# Designing a minibinder against Aeropyrum riboflavin kinase

The target is riboflavin kinase from Aeropyrum.

Target sequence: MDCGVFEGTVFSGLGHGSFYVSIYARNLRRALGYTPYPGTLNLRVGDAAERLAGCIERARGVRIEPPPIPGERLASVLAFPVEIEGGVRGHIVRPEITVYKGDVVEIVADVYLRDVLKISDGDKVRFRLLDP

Starting binder: DEEEDDYLFNTVAMKIFREIKRLGADKEEREEIVEKYMKKYGLPSSVRKRIKKLFSGMDFGAYSAFSLLLQ

Backbone model:
Amino acid sequence: MDCGVFEGTVFSGLGHGSFYVSIYARNLRRALGYTPYPGTLNLRVGDAAERLAGCIERARGVRIEPPPIPGERLASVLAFPVEIEGGVRGHIVRPEITVYKGDVVEIVADVYLRDVLKISDGDKVRFRLLDP
Amino acid sequence: DEEEDDYLFNTVAMKIFREIKRLGADKEEREEIVEKYMKKYGLPSSVRKRIKKLFSGMDFGAYSAFSLLLQ
């Protein structure tokens, strides 16, 4: 089943992506084969959110266990490989707790995606899930 | 060793993150909180640099799916 291409609009204001990517960085490296840039590309997919969620629910993804931190309870992260327009690759990341139903997509990669893709807030970005 | 440095980084960075969130700290207050923790813990130089770099660039915005990772 082909989930096709998704389009998202770049936005800022999530702030916490760089923190959590940094906290999970060692485990992300072990699972994904690269050390992620400490930040996420944040996209709103709007009306496509339900279609994307259905595709992600059927995808296998890669599970990243949380790091040990005294006194903290952290969830596992699921990562799903994507290809972004221009051929740049990365992963959608989201928590494993429950089915995520928002219209926000957060993408990690081994490069600073905004710089490589020459994009800023409000720009449209296309991506597709890579079904291994 | 690299694994011990990551453990120290994660532990102290989480303490700083929680205090910044609890206080609703603005940019100048965040810098004060970071410096407080840098004085409180005897951290290797590399870990201190990583923490300072992380929080100097951080924007504490509204929504992130990652907020669901922490209880």

Structures and outcomes here are computed rather than measured, with each replacement judged by how the predicted interface is rated.

## Step 1: Phe9Asn and Met14Trp

What happens when the binder's first helix takes Phe9Asn and Met14Trp? The design ranks far lower than the starting binder, our initial reference. Asn9 gives up the packing Phe9 had on target Ser22. Trp14 keeps methionine's target partners, Phe19, Ile69, Glu72 and Leu74, and adds Tyr20, but binder Phe17 and Ser67 lose hold of target His16. The bulky ring may disturb its surroundings, though either replacement could be responsible.

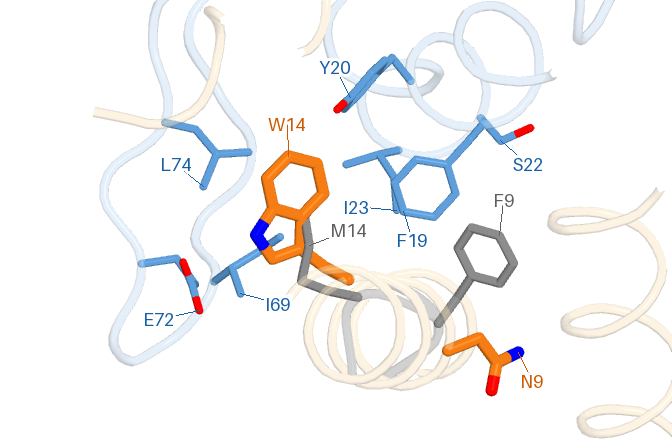
Met14Trp and Phe9Asn near target Phe19, Ser22, Ile69 and Leu74, with old side chains gray, new ones orange and target residues blue. These views use one predicted model apiece and draw its polar contacts as dashes; the text counts only contacts that most of the models share.

## Step 2: Gln71Trp

Does Gln71Trp, at the binder's C-terminus, make a difference? The rank hardly moves. Tryptophan rests against target Arg73 just as glutamine does, so the larger ring finds no new partner. The reference stays.

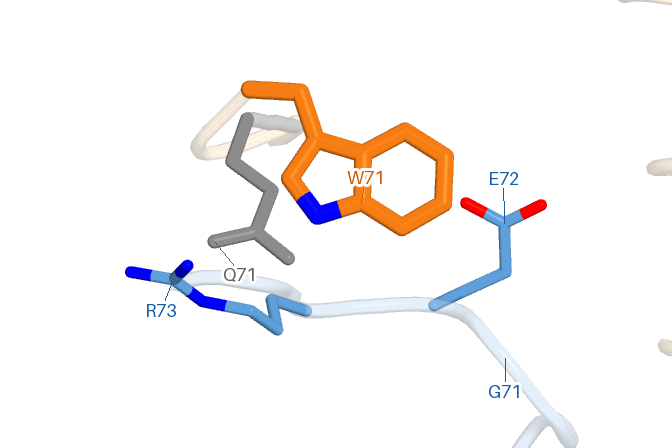
Gln71Trp beside target Gly71, Glu72 and Arg73.

## Step 3: Tyr7Phe and Phe66Ile

How does the binder fare with Tyr7Phe in helix 1 and Phe66Ile in helix 4? It ranks level with the reference, which is retained. Phe7 still lies on target Pro70, suggesting the hydroxyl is dispensable. The smaller Ile66 keeps target Tyr20 and Val93 but leaves Gly17, Val21 and Thr40, while its backbone gains a hydrogen bond to Glu106.

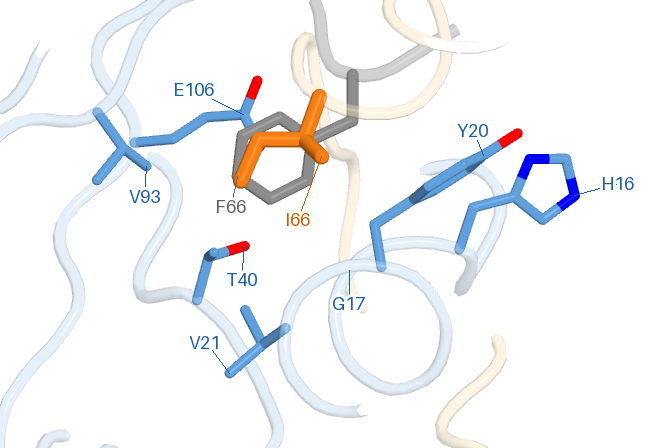
Phe66Ile among target Gly17, Tyr20, Val21, Thr40, Val93 and Glu106.

## Step 4: Met14Gln and Leu70Ile

What of Met14Gln together with Leu70Ile, in the binder's tail? This pair ranks far lower, and no reliable binding arrangement is predicted. In the reference, both positions touch target Leu74. Glutamine is about as long as methionine but polar, so it plausibly suits the nonpolar patch of target Phe19, Ile69 and Leu74 poorly. Ile70's share is unknown.

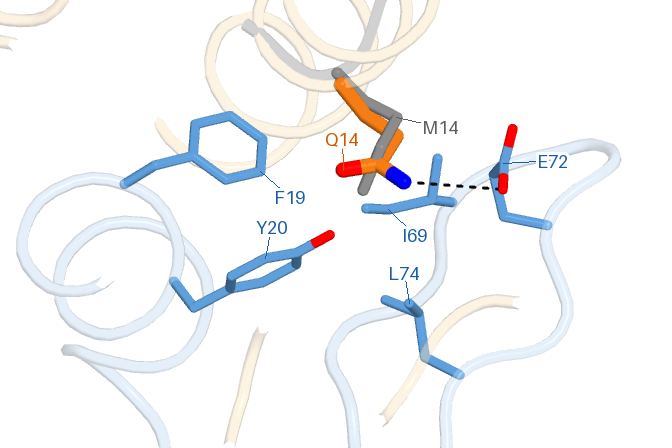
Met14Gln with target Phe19, Tyr20, Ile69, Glu72 and Leu74.

## Step 5: Phe66Ile and Leu70Met

Where does Phe66Ile land when paired with Leu70Met? Lower than the reference. Ile66 now packs only on target Tyr20, while Met70 keeps target Leu74 but lets go of Tyr20. Binder Phe17 also leaves that ring. Since Ile66 is tolerated in step 3, Met70 or the combination may be what loosens this region.

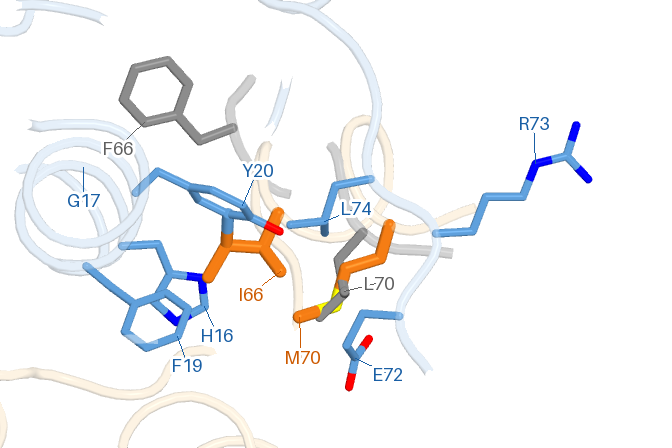
Phe66Ile and Leu70Met near target Gly17, Tyr20 and Leu74.

## Step 6: Lys21Arg and Phe66Arg

What follows from Lys21Arg in helix 1 and Phe66Arg in helix 4? The design ranks about the same and is not adopted. Arg21 packs on target His16, which lysine only grazes. The binder shifts, Arg66 finds no lasting partner, and binder Ser64 and Ala65 lose their hydrogen bonds to target Glu106. The contacts do not explain why these losses cost so little.

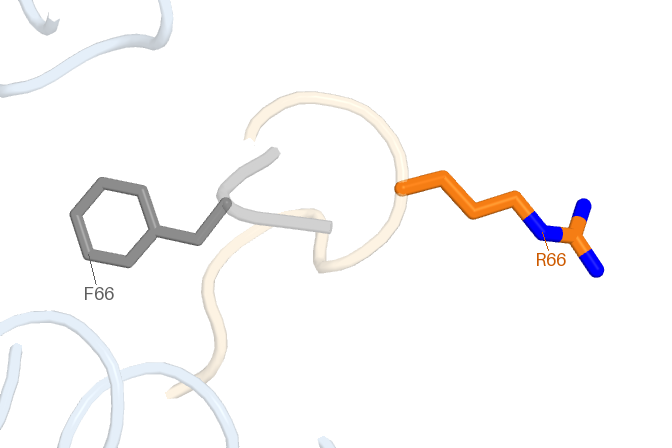
Phe66Arg, with the old binder laid onto the new pose and no target residue near enough to draw.

## Step 7: Leu70Asp

What does a charge in the binder's tail, Leu70Asp, do? It leaves the rank essentially unchanged. Leucine's packing on target Tyr20 and Leu74 disappears, and the aspartate sits near the similarly charged target Glu72. That sounds costly, but a tail may be free enough to accommodate it. The reference keeps leucine.

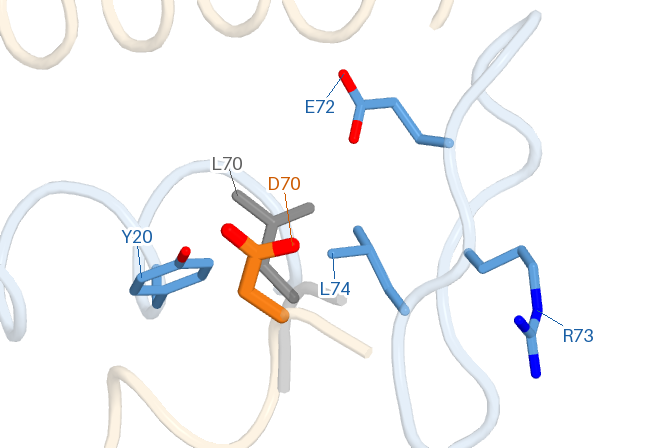
Leu70Asp near target Tyr20, Glu72, Arg73 and Leu74.

## Step 8: Tyr7Trp

How does ring size in helix 1 matter, as with Tyr7Trp? The design ranks alongside the reference, which stands. Tryptophan covers target Pro70, as tyrosine and phenylalanine do. Aromatic faces stack well on proline, and apparently any of these will serve.

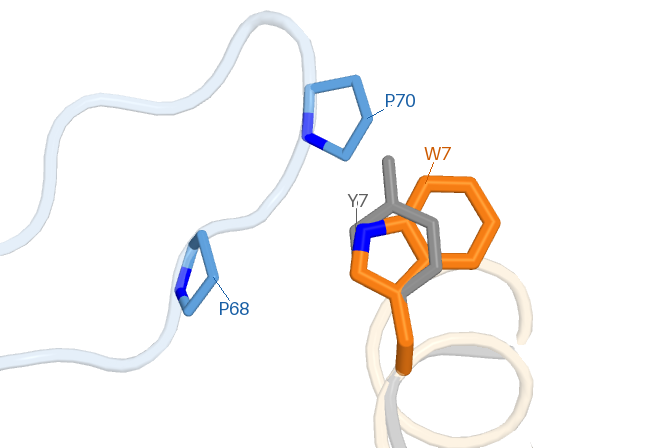
Tyr7Trp beside target Pro68 and Pro70.

## Step 9: Asp59Ser

What comes of Asp59Ser, in the loop before helix 4? It ranks higher and becomes the reference. The backbone of Asp59 hydrogen-bonds to that of target Gly15, whereas Ser59 merely brushes target Leu14 and Gly15. Contacts therefore do not account for the gain; removing the charge may help the loop settle.

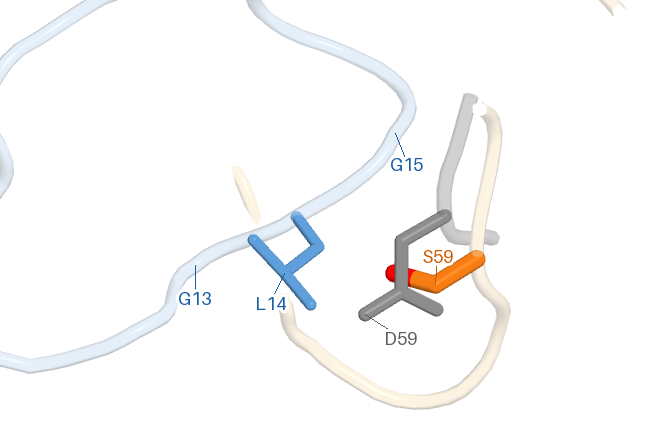
Asp59Ser beside target Gly13, Leu14 and Gly15.

## Step 10: Asp6Glu and Phe9Leu

Are Asp6Glu and Phe9Leu, both in helix 1, as conservative as they look? Together they rank lower. Asp6 forms a salt bridge with target Arg26, which the longer glutamate hardly reaches despite its identical charge. Leu9, like Asn9 earlier, fails to hold target Ser22. Geometry seems to matter here, though the two effects cannot be separated.

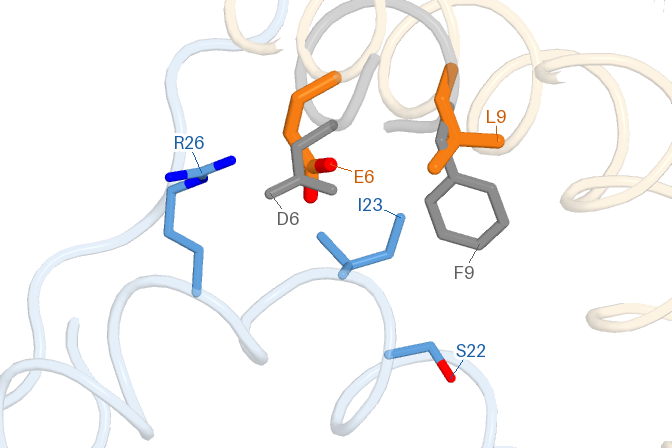
Asp6Glu and Phe9Leu facing target Ser22, Ile23 and Arg26.

## Step 11: Phe17Ser and Met58Lys

How do Phe17Ser in helix 1 and Met58Lys in the loop play out? The result ranks lower than the reference. Phe17 spans the rings of target His16, Phe19 and Tyr20, while little serine reaches only Phe19. Lys58 loses methionine's contact with target Gly15. Both replacements remove nonpolar surface, a likely reason for the drop.

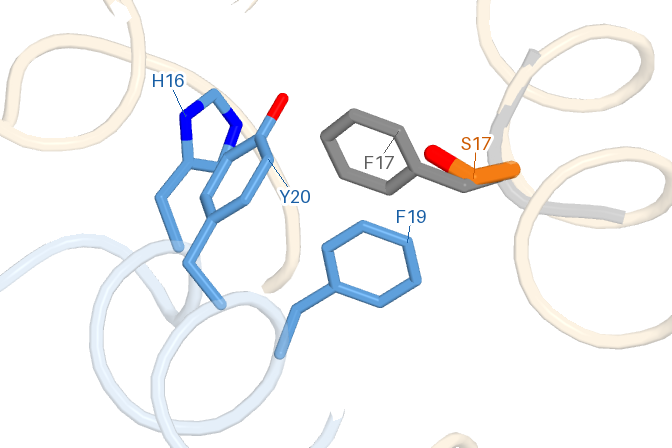
Phe17Ser opposite target His16, Phe19 and Tyr20.

## Step 12: Met14Ile and Ser67Ile

What if isoleucine enters helices 1 and 4, through Met14Ile and Ser67Ile? The design ranks far lower, with no dependable placement on the target. Isoleucine branches near the backbone and may not follow methionine's path between target Phe19 and Leu74. At binder position 67, its side chain cannot supply serine's hydrogen bond to target His16. Either could matter.

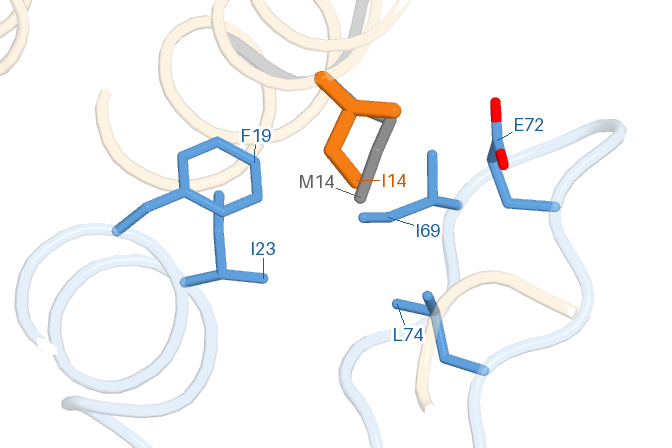
Met14Ile with target Phe19, Ile23, Ile69, Glu72 and Leu74.

## Step 13: Arg18Lys and Ser67Asp

And Arg18Lys in helix 1, combined with Ser67Asp in helix 4? These rank higher, and both enter the reference. Lys18 preserves arginine's salt bridge to target Glu72. Where serine hydrogen-bonds only to target His16, Asp67 bonds to both His16 and Tyr20, and binder Lys21 now packs on His16 too. A carboxylate accepts hydrogen bonds well, making Asp67 a plausible contributor, although it is not tested alone.

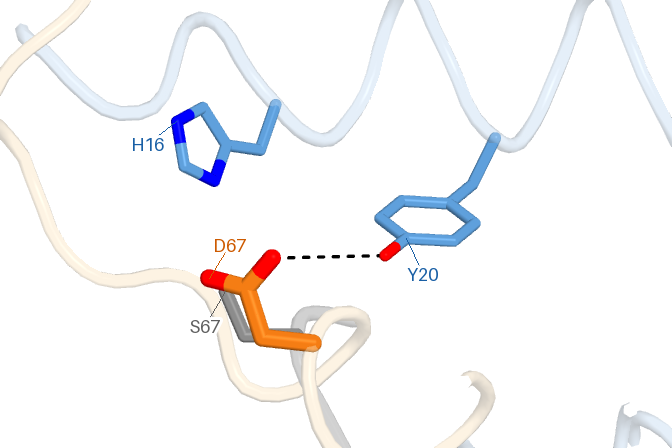
Ser67Asp with target His16 and Tyr20.

## Step 14: Tyr63Phe and Leu69Phe

What is the effect of Tyr63Phe in the loop and Leu69Phe in helix 4? The pair ranks far lower. Binder position 63 only skims the target either way. Phe69 retains leucine's packing on target Tyr20, Tyr24, Val77 and Pro95 and its backbone bond to Ala75, but no longer packs on Ala75. Binder Leu54, Ala65 and Phe66 also shed contacts. The ring may be too large for this pocket, though these modest changes do not fully explain the fall.

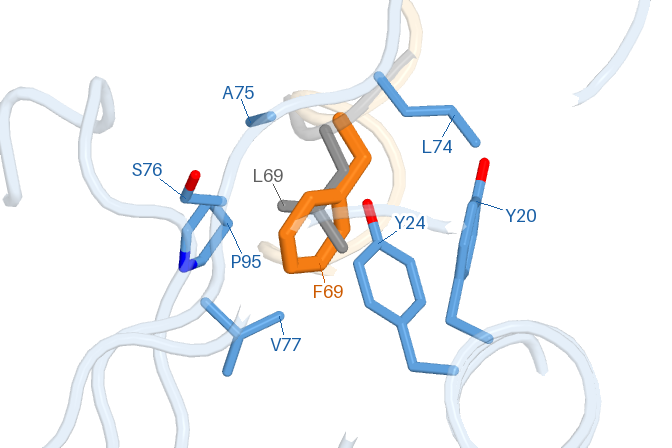
Leu69Phe among target Tyr20, Tyr24, Ala75, Val77 and Pro95.

## Step 15: Leu68His

What happens next door, with Leu68His? The rank is about the same, so leucine stays. Histidine keeps target Pro95 but loses Ile97, and binder Asp67 drops its bond to target Tyr20. The position appears tolerant, and that bond may be less important than it first seems.

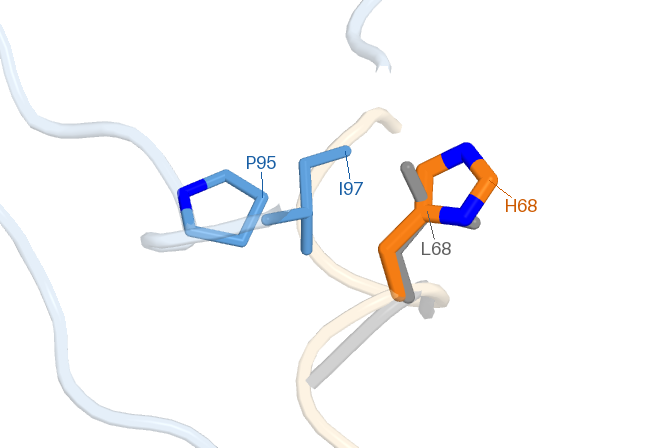
Leu68His beside target Pro95 and Ile97.

## Step 16: Phe17Val and Phe55Arg

How does the binder respond to Phe17Val in helix 1 and Phe55Arg in helix 3? It ranks far lower, and the predicted complex is too uncertain to read. In the reference, both phenylalanines pack on target Phe19. Shrinking one and putting a charge in place of the other probably strips that ring of its nonpolar surroundings.

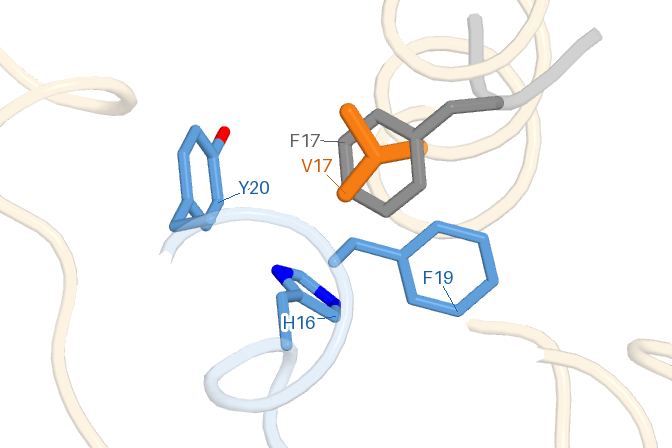
Phe17Val with target His16, Phe19 and Tyr20.

## Step 17: Tyr63Lys and Phe66Leu

Where do Tyr63Lys in the loop and Phe66Leu in helix 4 take the design? It ranks higher, and both are carried forward. Lys63, like tyrosine, has only glancing contact with target Leu14. Leu66 keeps target Tyr20 and Val93, trading Gly17, Thr40 and Pro95 for Arg94 and Glu106, and binder Ala65 regains a backbone hydrogen bond to Glu106 lost in step 13. Leucine may seat the helix better, but Lys63 could share the credit.

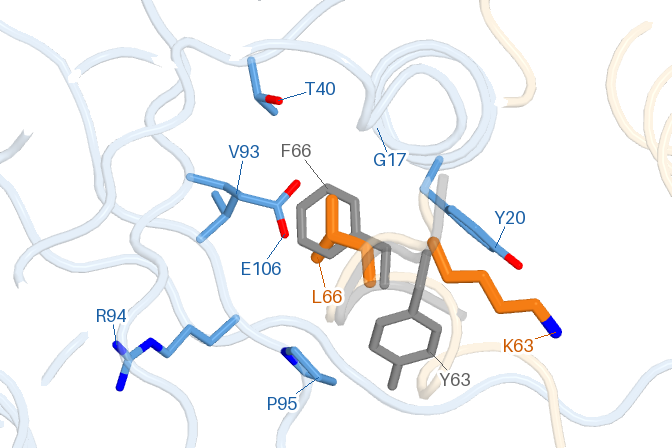
Phe66Leu and Tyr63Lys, with target Tyr20, Val93, Arg94 and Glu106.

## Step 18: Met58Phe and Ala65Val

What do the bulkier Met58Phe in the loop and Ala65Val in helix 4 bring? The design ranks lower. Phe58 keeps target Gly15 and His16 but loses Phe19. Val65 adds target Pro95 and Val104 to alanine's Tyr100, yet binder Ala62 loses its backbone bond to target Gly13. The added bulk may displace the loop.

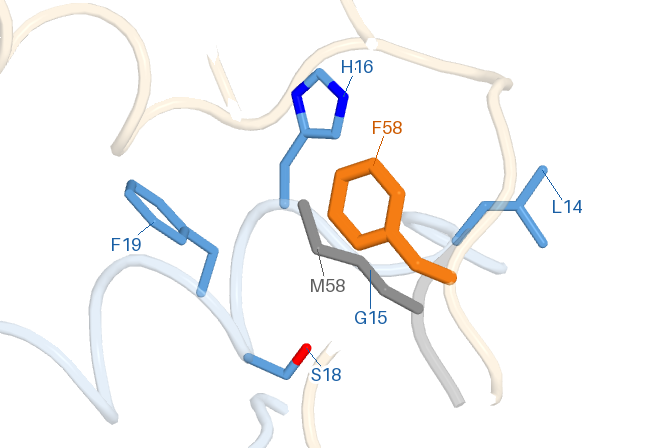
Met58Phe near target Gly15, His16 and Phe19.

## Step 19: Tyr7Asn and Ala65Val

How does Ala65Val fare with Tyr7Asn in helix 1? This combination also ranks lower than the reference. Tyr7 covers target Pro68 and Pro70, while asparagine only brushes Pro68. Val65 makes the same extra contacts as before, and binder Leu66 leaves target Arg94. Valine is common to both declines, but its partner loses packing each time, so the cause remains open.

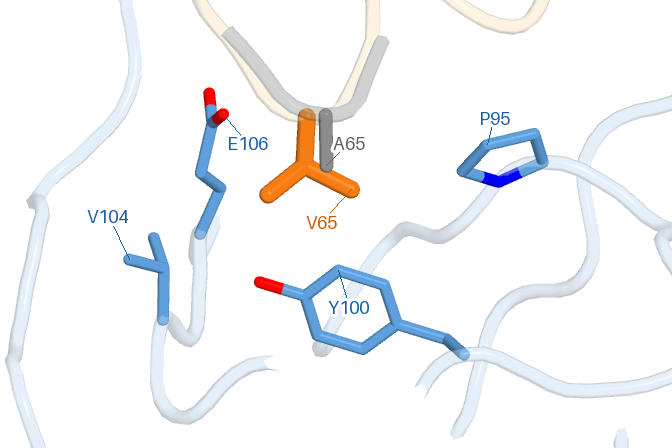
Ala65Val among target Pro95, Tyr100, Val104 and Glu106.

## The resulting design

The best design comes from step 17 and carries Arg18Lys, Asp59Ser, Tyr63Lys, Phe66Leu and Ser67Asp. It ranks far higher than the start, with a confidently predicted interface.

Final binder: DEEEDDYLFNTVAMKIFKEIKRLGADKEEREEIVEKYMKKYGLPSSVRKRIKKLFSGMSFGAKSALDLLLQ

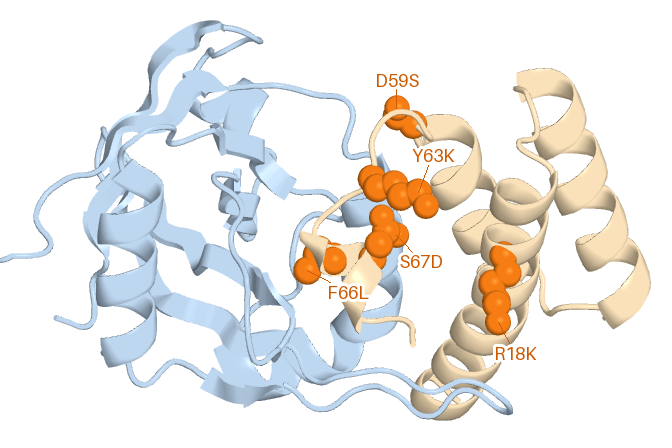
The final complex, with the target pale blue, the binder pale orange and side chains that differ from the start as orange spheres.

## What this target wants from a binder

The predictions favor nonpolar cover around target Phe19 and Tyr20, supplied by binder Met14, Phe17, Leu54, Phe55 and Met58, with Leu69 in the pocket beside target Tyr24 and Val77. Every design replacing Met14, Phe17, Phe55, Met58 or Leu69 ranks lower, though always with a second replacement present.

Along binder helix 1, they favor Asp6 against target Arg26, an aromatic ring at position 7 over target Pro70, Phe9 on target Ser22 and a positive charge at 18 for target Glu72. Further along the binder, the preferred combination is Ser59, Lys63, a small Ala65 near target Glu106, Leu66 against target Tyr20 and Val93, and Asp67 hydrogen-bonding to target His16 and Tyr20. Binder positions 68, 70 and 71 each tolerate a very different side chain.

The predictions argue against shrinking or charging the residues around target Phe19, changing the shape of binder Met14, and adding bulk at binder positions 65 and 69, even where it brings new contacts.